# Nanobody substitutions against an HNH endonuclease motif protein

The target is an HNH endonuclease signature motif containing protein from Enterococcus faecalis, possibly a single domain of it.

Target sequence: MITQERLKELLEYNPETGQFTNKILRGRLKVGAFAGTLRSDGYIQIRLDKKAYYAQQLAFLYMTGKLPEEVDHINRVRSDNRWVNLRESNRQENSRNRKS

Starting nanobody, numbered sequentially: EVQLLESGGGLVQAGDSLRLSCAASGRTSSTKIMGWFRQAPGKEREFVAAILWIGGIAYYADSVKGRFTISRDNAKNTVYLQMNSLKPEDTAIYYCAASKGSFYTSINEEEYYDYWGQGTQVTVSS

Predicted starting complex, target first:
Amino acid sequence: MITQERLKELLEYNPETGQFTNKILRGRLKVGAFAGTLRSDGYIQIRLDKKAYYAQQLAFLYMTGKLPEEVDHINRVRSDNRWVNLRESNRQENSRNRKS
Amino acid sequence: EVQLLESGGGLVQAGDSLRLSCAASGRTSSTKIMGWFRQAPGKEREFVAAILWIGGIAYYADSVKGRFTISRDNAKNTVYLQMNSLKPEDTAIYYCAASKGSFYTSINEEEYYDYWGQGTQVTVSS
Repeated sequence: MITQERLKELLEYNPETGQFTNKILRGRLKVGAFAGTLRSDGYIQIRLDKKAYYAQQLAFLYMTGKLPEEVDHINRVRSDNRWVNLRESNRQENSRNRKS
Repeated sequence: EVQLLESGGGLVQAGDSLRLSCAASGRTSSTKIMGWFRQAPGKEREFVAAILWIGGIAYYADSVKGRFTISRDNAKNTVYLQMNSLKPEDTAIYYCAASKGSFYTSINEEEYYDYWGQGTQVTVSS
């Protein structure tokens, strides 16, 4: 599991755009290159230290220091990782969505 | 195969606006990202902007943020680059590009893109 400190060594997160950029040369990725790959399901995936992470999880780790179990995109656009668009899932919201 | 057809280039004065268009045709269903690169005389081709096909999230080079806007029309498979407050250093051949995605490169890199247009010249006089 990546730490906040390690994450901040490797990437810069811009909470206004939701985007991560490389701070250091990593393999073929240059300093300043946008990190992440668009998955077929619409999420952005970022590989760090041979592990894959969802970009919304890394945004929470970057901003709060804790890696969340689940993150919701408020506007339901899975590639929109702006800080104001991210919310950690909670028990009450999940119970409400299951009620039929 | 995807074909990309650019239009809208020309000669303008500093401070002017210009809108580029890029229409995609052919087997476009696997395209995840479209964008623009530019190449000034004597320089390497550089990233300008890109937009995701799903969700429409846009990425910009630092040199154009706040001045350029990329957008798309899903029904027409067309991407636009609105260029405002143009400067002489924006003078370049502008290339449209499209990608199926990659895990090993970044959207700012030419290797990320599978298909390229022929380019359209933008010249900004002082």

All structures and outcomes here are computed predictions, not laboratory measurements.

## Round 1

Problem: How does the starting nanobody fare with Y59→S in CDR2 and E111→D in CDR3?

Solution: It scores far below the parent, with no reliable pose. Y59 lies against target Q19 and F34, while E111 only grazes target R28. Losing the aromatic ring is the likelier cause, though the substitutions are not separated.

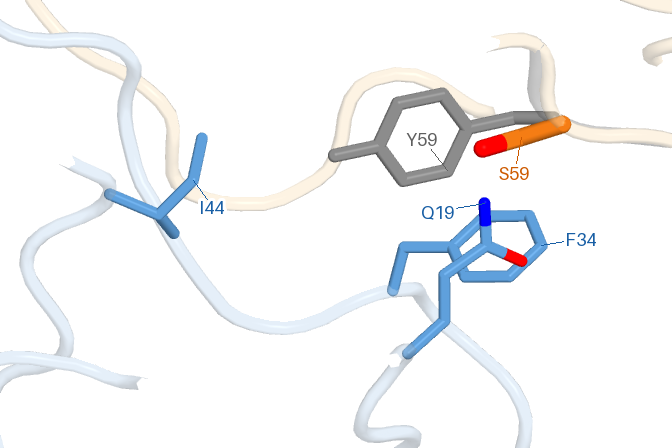
Y59→S (old side chain gray, new orange) overlaid on the parent's pose, with target Q19, F34 and I44 in blue. In every panel, a dashed line is a polar contact in that particular model; the text goes by what most predictions agree on, which may be fewer bonds.

## Round 2

Problem: What do F103→P and N108→D, both in CDR3, do?

Solution: They are predicted to destabilize the complex greatly, leaving its geometry uncertain. In the parent, F103 rests on target T37, and N108 hydrogen-bonds to the backbone of target G32 and F34. Proline restricts the loop and aspartate lacks asparagine's donor group, so either could be responsible.

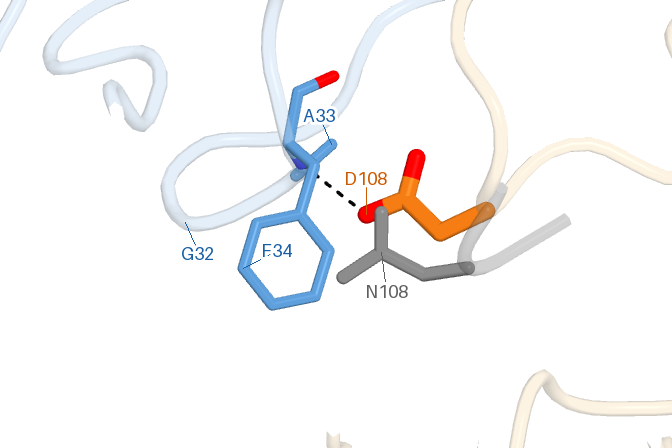
N108→D beside target G32, A33 and F34.

## Round 3

Problem: What follows from I57→V alone, in CDR2?

Solution: The modelled interface improves, and this becomes the parent. Both side chains sit against target S79 and D80. The smaller valine may fit this polar loop more comfortably, but the contacts show no difference.

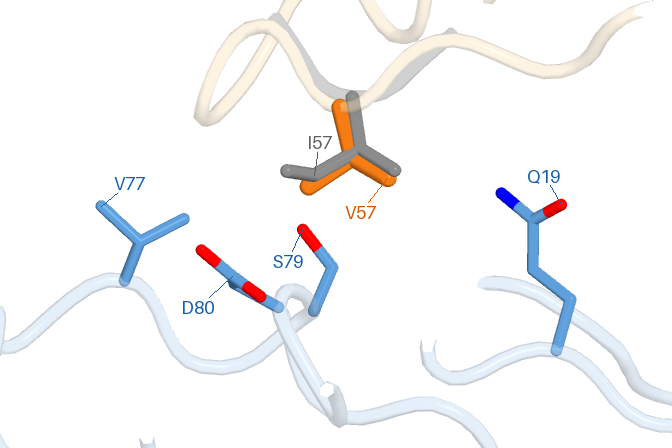
I57→V with target Q19, V77, S79 and D80.

## Round 4

Problem: How does the V57 parent take G55→V in CDR2 with S106→Y in CDR3?

Solution: Predicted binding is much worse, and no dependable pose emerges. G55 skims target V77, while S106 touches target A33 and hydrogen-bonds to the F34 backbone. Both replacements add bulk, which may crowd these sites.

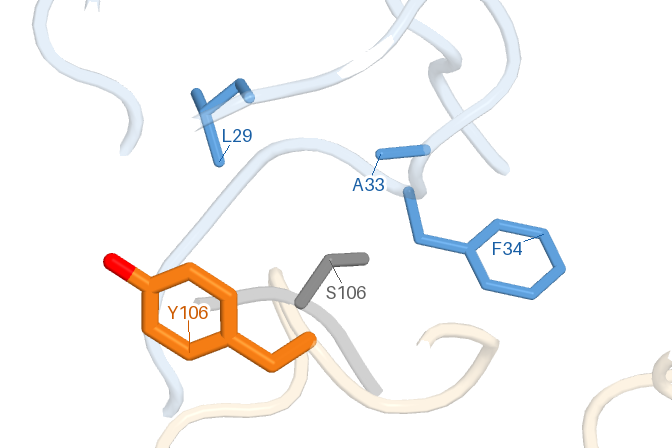
S106→Y near target L29, A33 and F34.

## Round 5

Problem: What happens with L52→K and Y59→D in CDR2?

Solution: The modelled interface deteriorates sharply, and the nanobody cannot be placed with confidence. In the parent, L52 meets target L38 and Y59 covers target Q19 and F34. Burying charges against leucine and phenylalanine is probably costly.

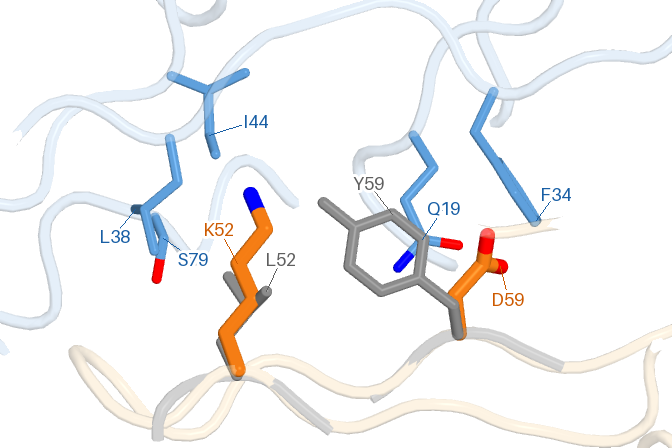
L52→K and Y59→D overlaid on the parent's pose, with target Q19, F34, L38, I44 and S79.

## Round 6

Problem: What if G55→V is paired with F103→Y?

Solution: The variant scores far below the parent and has no trustworthy pose. Tyrosine adds just a hydroxyl to the ring that meets target T37. Suspicion falls on V55, shared with round 4, without isolating it.

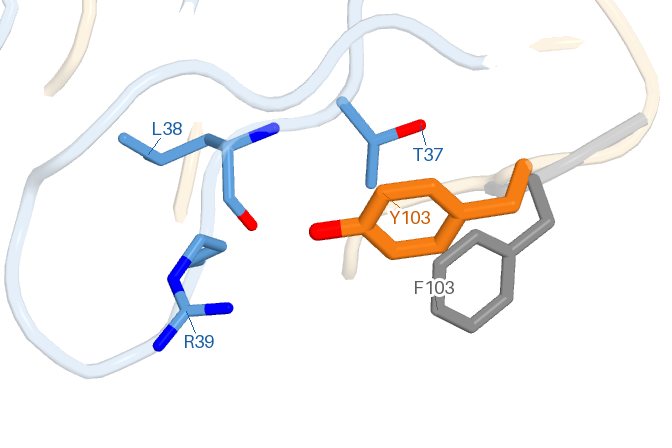
F103→Y overlaid on the parent's pose, with target T37, L38 and R39.

## Round 7

Problem: How do L52→I in CDR2 and Y104→L in CDR3 perform?

Solution: They are predicted to stabilize the complex, and both carry forward. I52 keeps the hydrophobic contact with target L38, while L104 gives up the tyrosine's faint touch on target R28. Elsewhere, binder I33 now reaches target L38, and binder E111 forms a salt bridge with target R28. These gains may explain the result, but neither substitution can be credited alone.

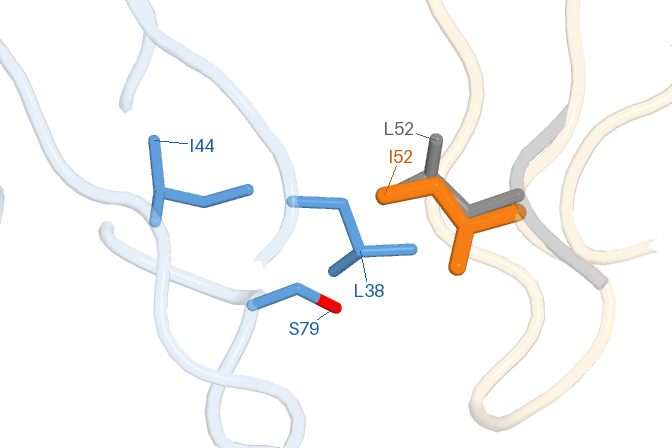
L52→I among target L38, I44 and S79.

## Round 8

Problem: What do K32→L in CDR1 and G55→A do to the new parent?

Solution: The variant is predicted to bind far worse. L32 loses the lysine's light contact with target L38 and S40, and A55 only brushes target V77 and S79.

The pose also shifts. Binder S102 and L104 gain backbone hydrogen bonds to target L38 and G36, respectively. Binder I33 leaves target L38, N108 leaves target A33, and S106 loses its bond to target F34. New hydrogen bonds evidently do not guarantee a better design.

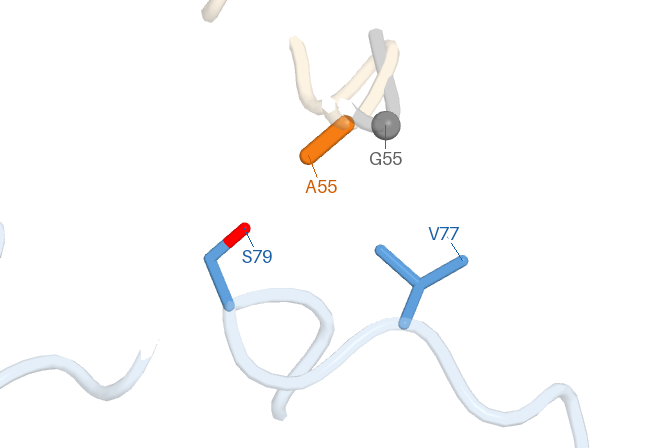
G55→A next to target V77 and S79.

## Round 9

Problem: What is the effect of S106→Y with N108→G in CDR3?

Solution: The design scores below the parent. Neither new residue holds the target steadily, so their hydrogen bonds to the target F34 backbone disappear. The pose shifts, gaining round 8's backbone bonds but losing the binder's I33 contact and E111 salt bridge. The gains apparently fail to cover the losses.

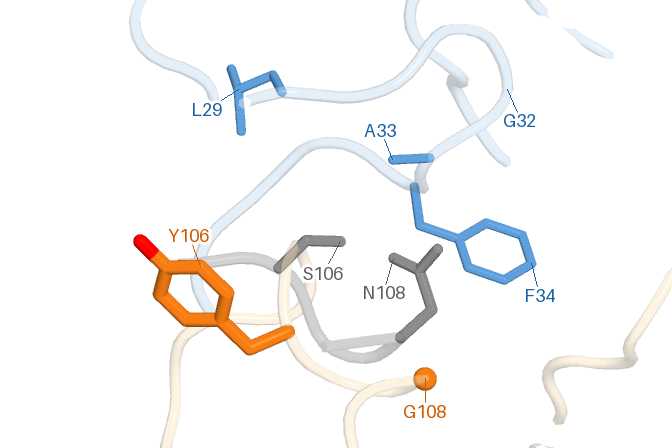
N108→G and S106→Y by target L29, G32, A33 and F34.

## Round 10

Problem: How does K32→Y fare alongside S106→D?

Solution: The modelled interface deteriorates badly. Neither replacement keeps a stable contact, and binder S106 and N108 both lose their bonds to target F34 as the same shifted backbone pairing appears. Aspartate cannot donate a hydrogen bond as serine can, which may contribute.

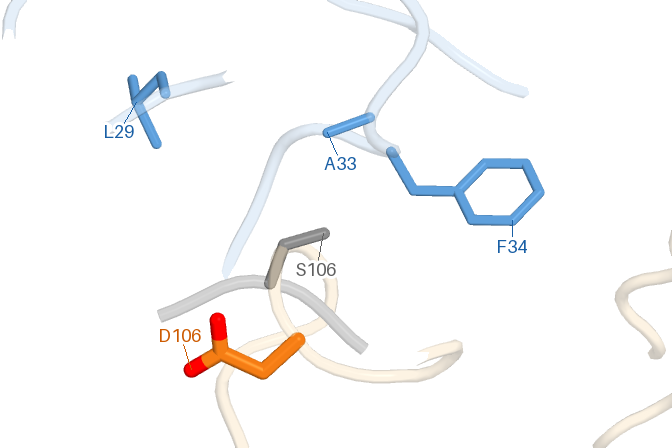
S106→D near target L29, A33 and F34.

## Round 11

Problem: What does Y59→M do by itself?

Solution: Predicted binding becomes far worse. Methionine still reaches target Q19 and F34, so the contacts alone do not explain the drop. Together with the serine and aspartate variants, this suggests that the site wants tyrosine's flat ring, or perhaps its hydroxyl, beyond simple hydrophobicity.

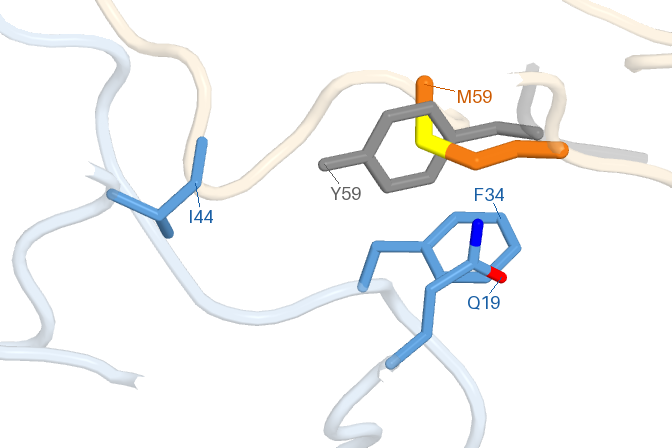
Y59→M with target Q19, F34 and I44.

## Round 12

Problem: What comes of G55→F with Y112→V in CDR3?

Solution: The pair is predicted to destabilize the complex severely, and no convincing pose remains. The parent's G55 and Y112 only graze target V77 and L38, respectively. Lost contacts explain little, so a disturbed loop shape is a possibility.

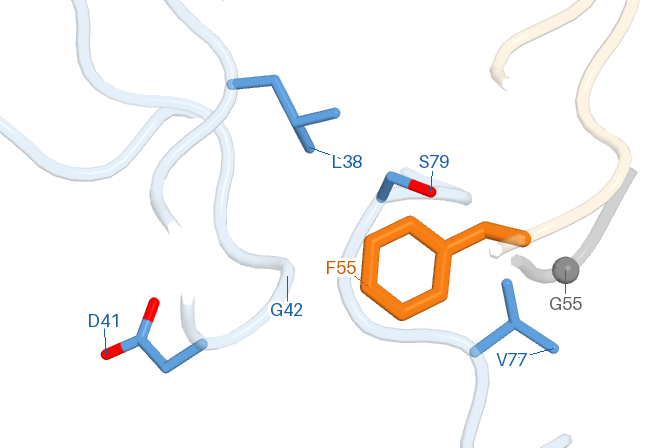
G55→F amid target L38, D41, G42, V77 and S79.

## Round 13

Problem: How do F103→V and E109→H in CDR3 compare with the parent?

Solution: They score far below it. V103 skims target G36 and T37, where F103 by now only brushes T37. H109 drops the glutamate's marginal contact with target K30, and the pose shifts as in round 8. Losing a ring or a negative charge near lysine could matter, but the contacts do not settle it.

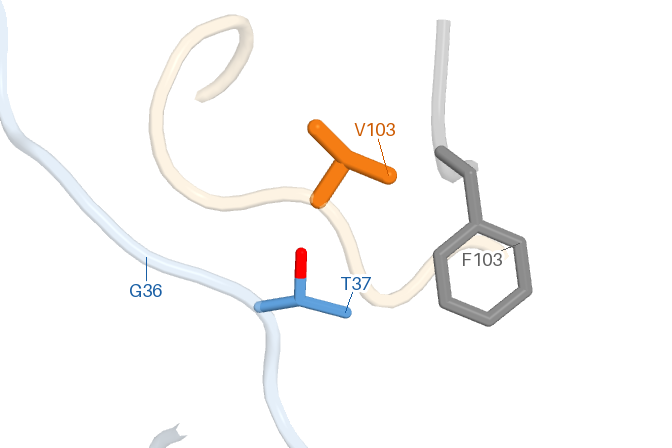
F103→V by target G36 and T37, with the parent overlaid on the variant's pose.

## Round 14

Problem: What results from I52→V and G55→L in CDR2?

Solution: The variant is predicted to bind much worse, with no credible placement. Valine offers target L38 less surface than isoleucine does. Every variant replacing G55 has also fared badly, suggesting that the loop needs glycine's flexibility, although each carries a second substitution.

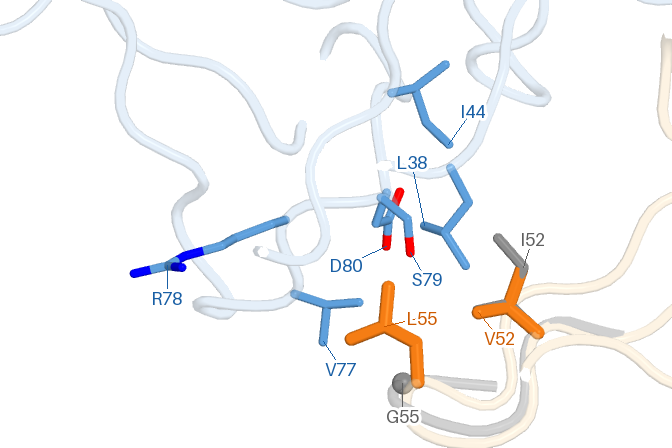
G55→L and I52→V overlaid on the parent's pose, with target L38, I44 and V77 to D80.

## Round 15

Problem: What do E109→A and E111→F in CDR3 change?

Solution: The modelled interface deteriorates. The salt bridge from E111 to target R28 and the weak touch of E109 on target K30 both vanish, and the round 8 shift recurs. Acidic residues plausibly suit this basic stretch of the target.

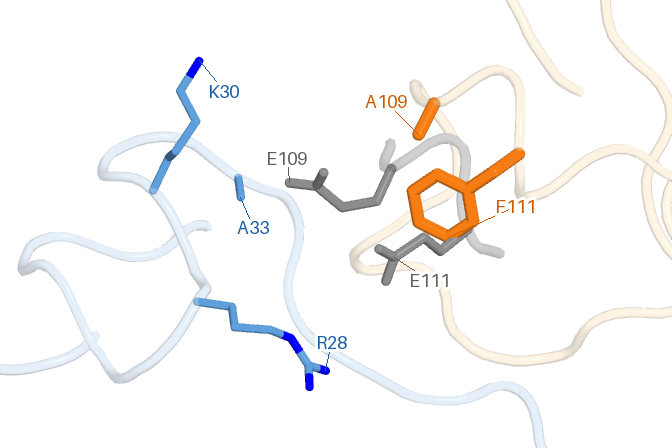
E111→F and E109→A near target R28, K30 and A33.

## Round 16

Problem: How does the parent respond to T105→W and Y112→F in CDR3?

Solution: The variant is predicted to bind better, and both substitutions are kept. T105 only grazes target L29, G36 and T37, whereas W105 lies against L29 and G36 and pairs its backbone with target F34. F112 loses the tyrosine's slight touch on target L38.

The contacts gained and lost in round 8 change the same way here. This time, tryptophan's broad surface and the added backbone bond may tip the balance, though W105 is never tested alone.

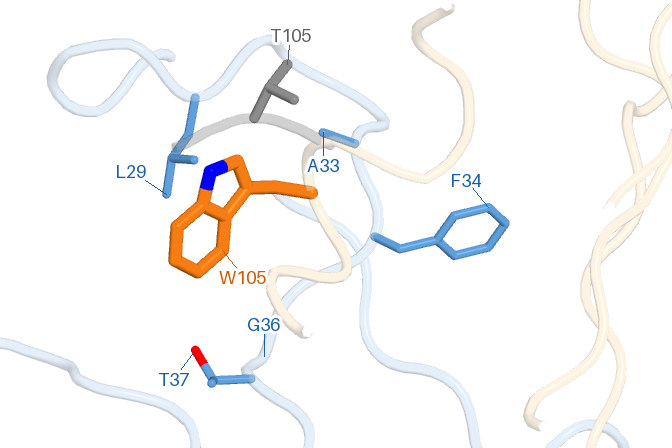
T105→W with target L29, A33, F34, G36 and T37, the parent overlaid on the variant's pose.

## What the target wants

The best design combines L52→I, I57→V, Y104→L, T105→W and Y112→F. It scores far above the start, with a confidently predicted interface.

Its sequence: EVQLLESGGGLVQAGDSLRLSCAASGRTSSTKIMGWFRQAPGKEREFVAAIIWIGGVAYYADSVKGRFTISRDNAKNTVYLQMNSLKPEDTAIYYCAASKGSFLWSINEEEFYDYWGQGTQVTVSS

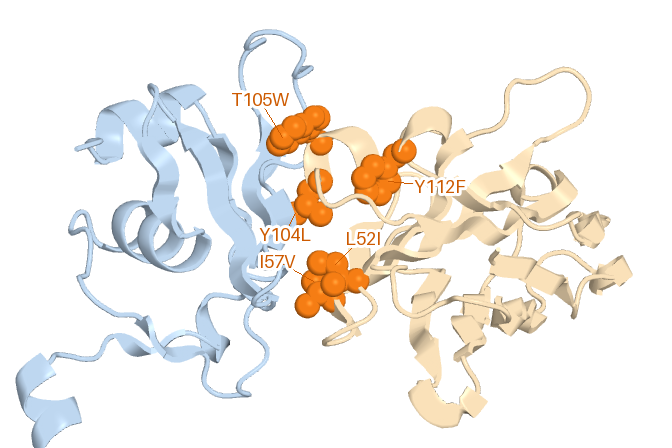
The final complex, with the target pale blue, the nanobody pale orange and substituted side chains as orange spheres.

The predictions favor a CDR3 that runs along target F34 to L38, with backbone bonds from binder S102, L104 and W105. Its side chains add largely hydrophobic packing: F103 on target T37, L104 on target G36 and I44, W105 on target L29 and G36, and I107 on target F34.

In CDR2, they favor a branched hydrophobic residue at 52 against target L38, a compact valine at 57 against target S79 and D80, and tyrosine at 59 over target Q19 and F34. The backbone of binder A58 also bonds to target Q19.

Replacing Y59 is the clearest thing to avoid. On the weaker evidence of paired substitutions, the predictions also disfavor a side chain at binder position 55, charge at 52, replacing K32, F103, S106 or N108, and removing the glutamates at 109 and 111.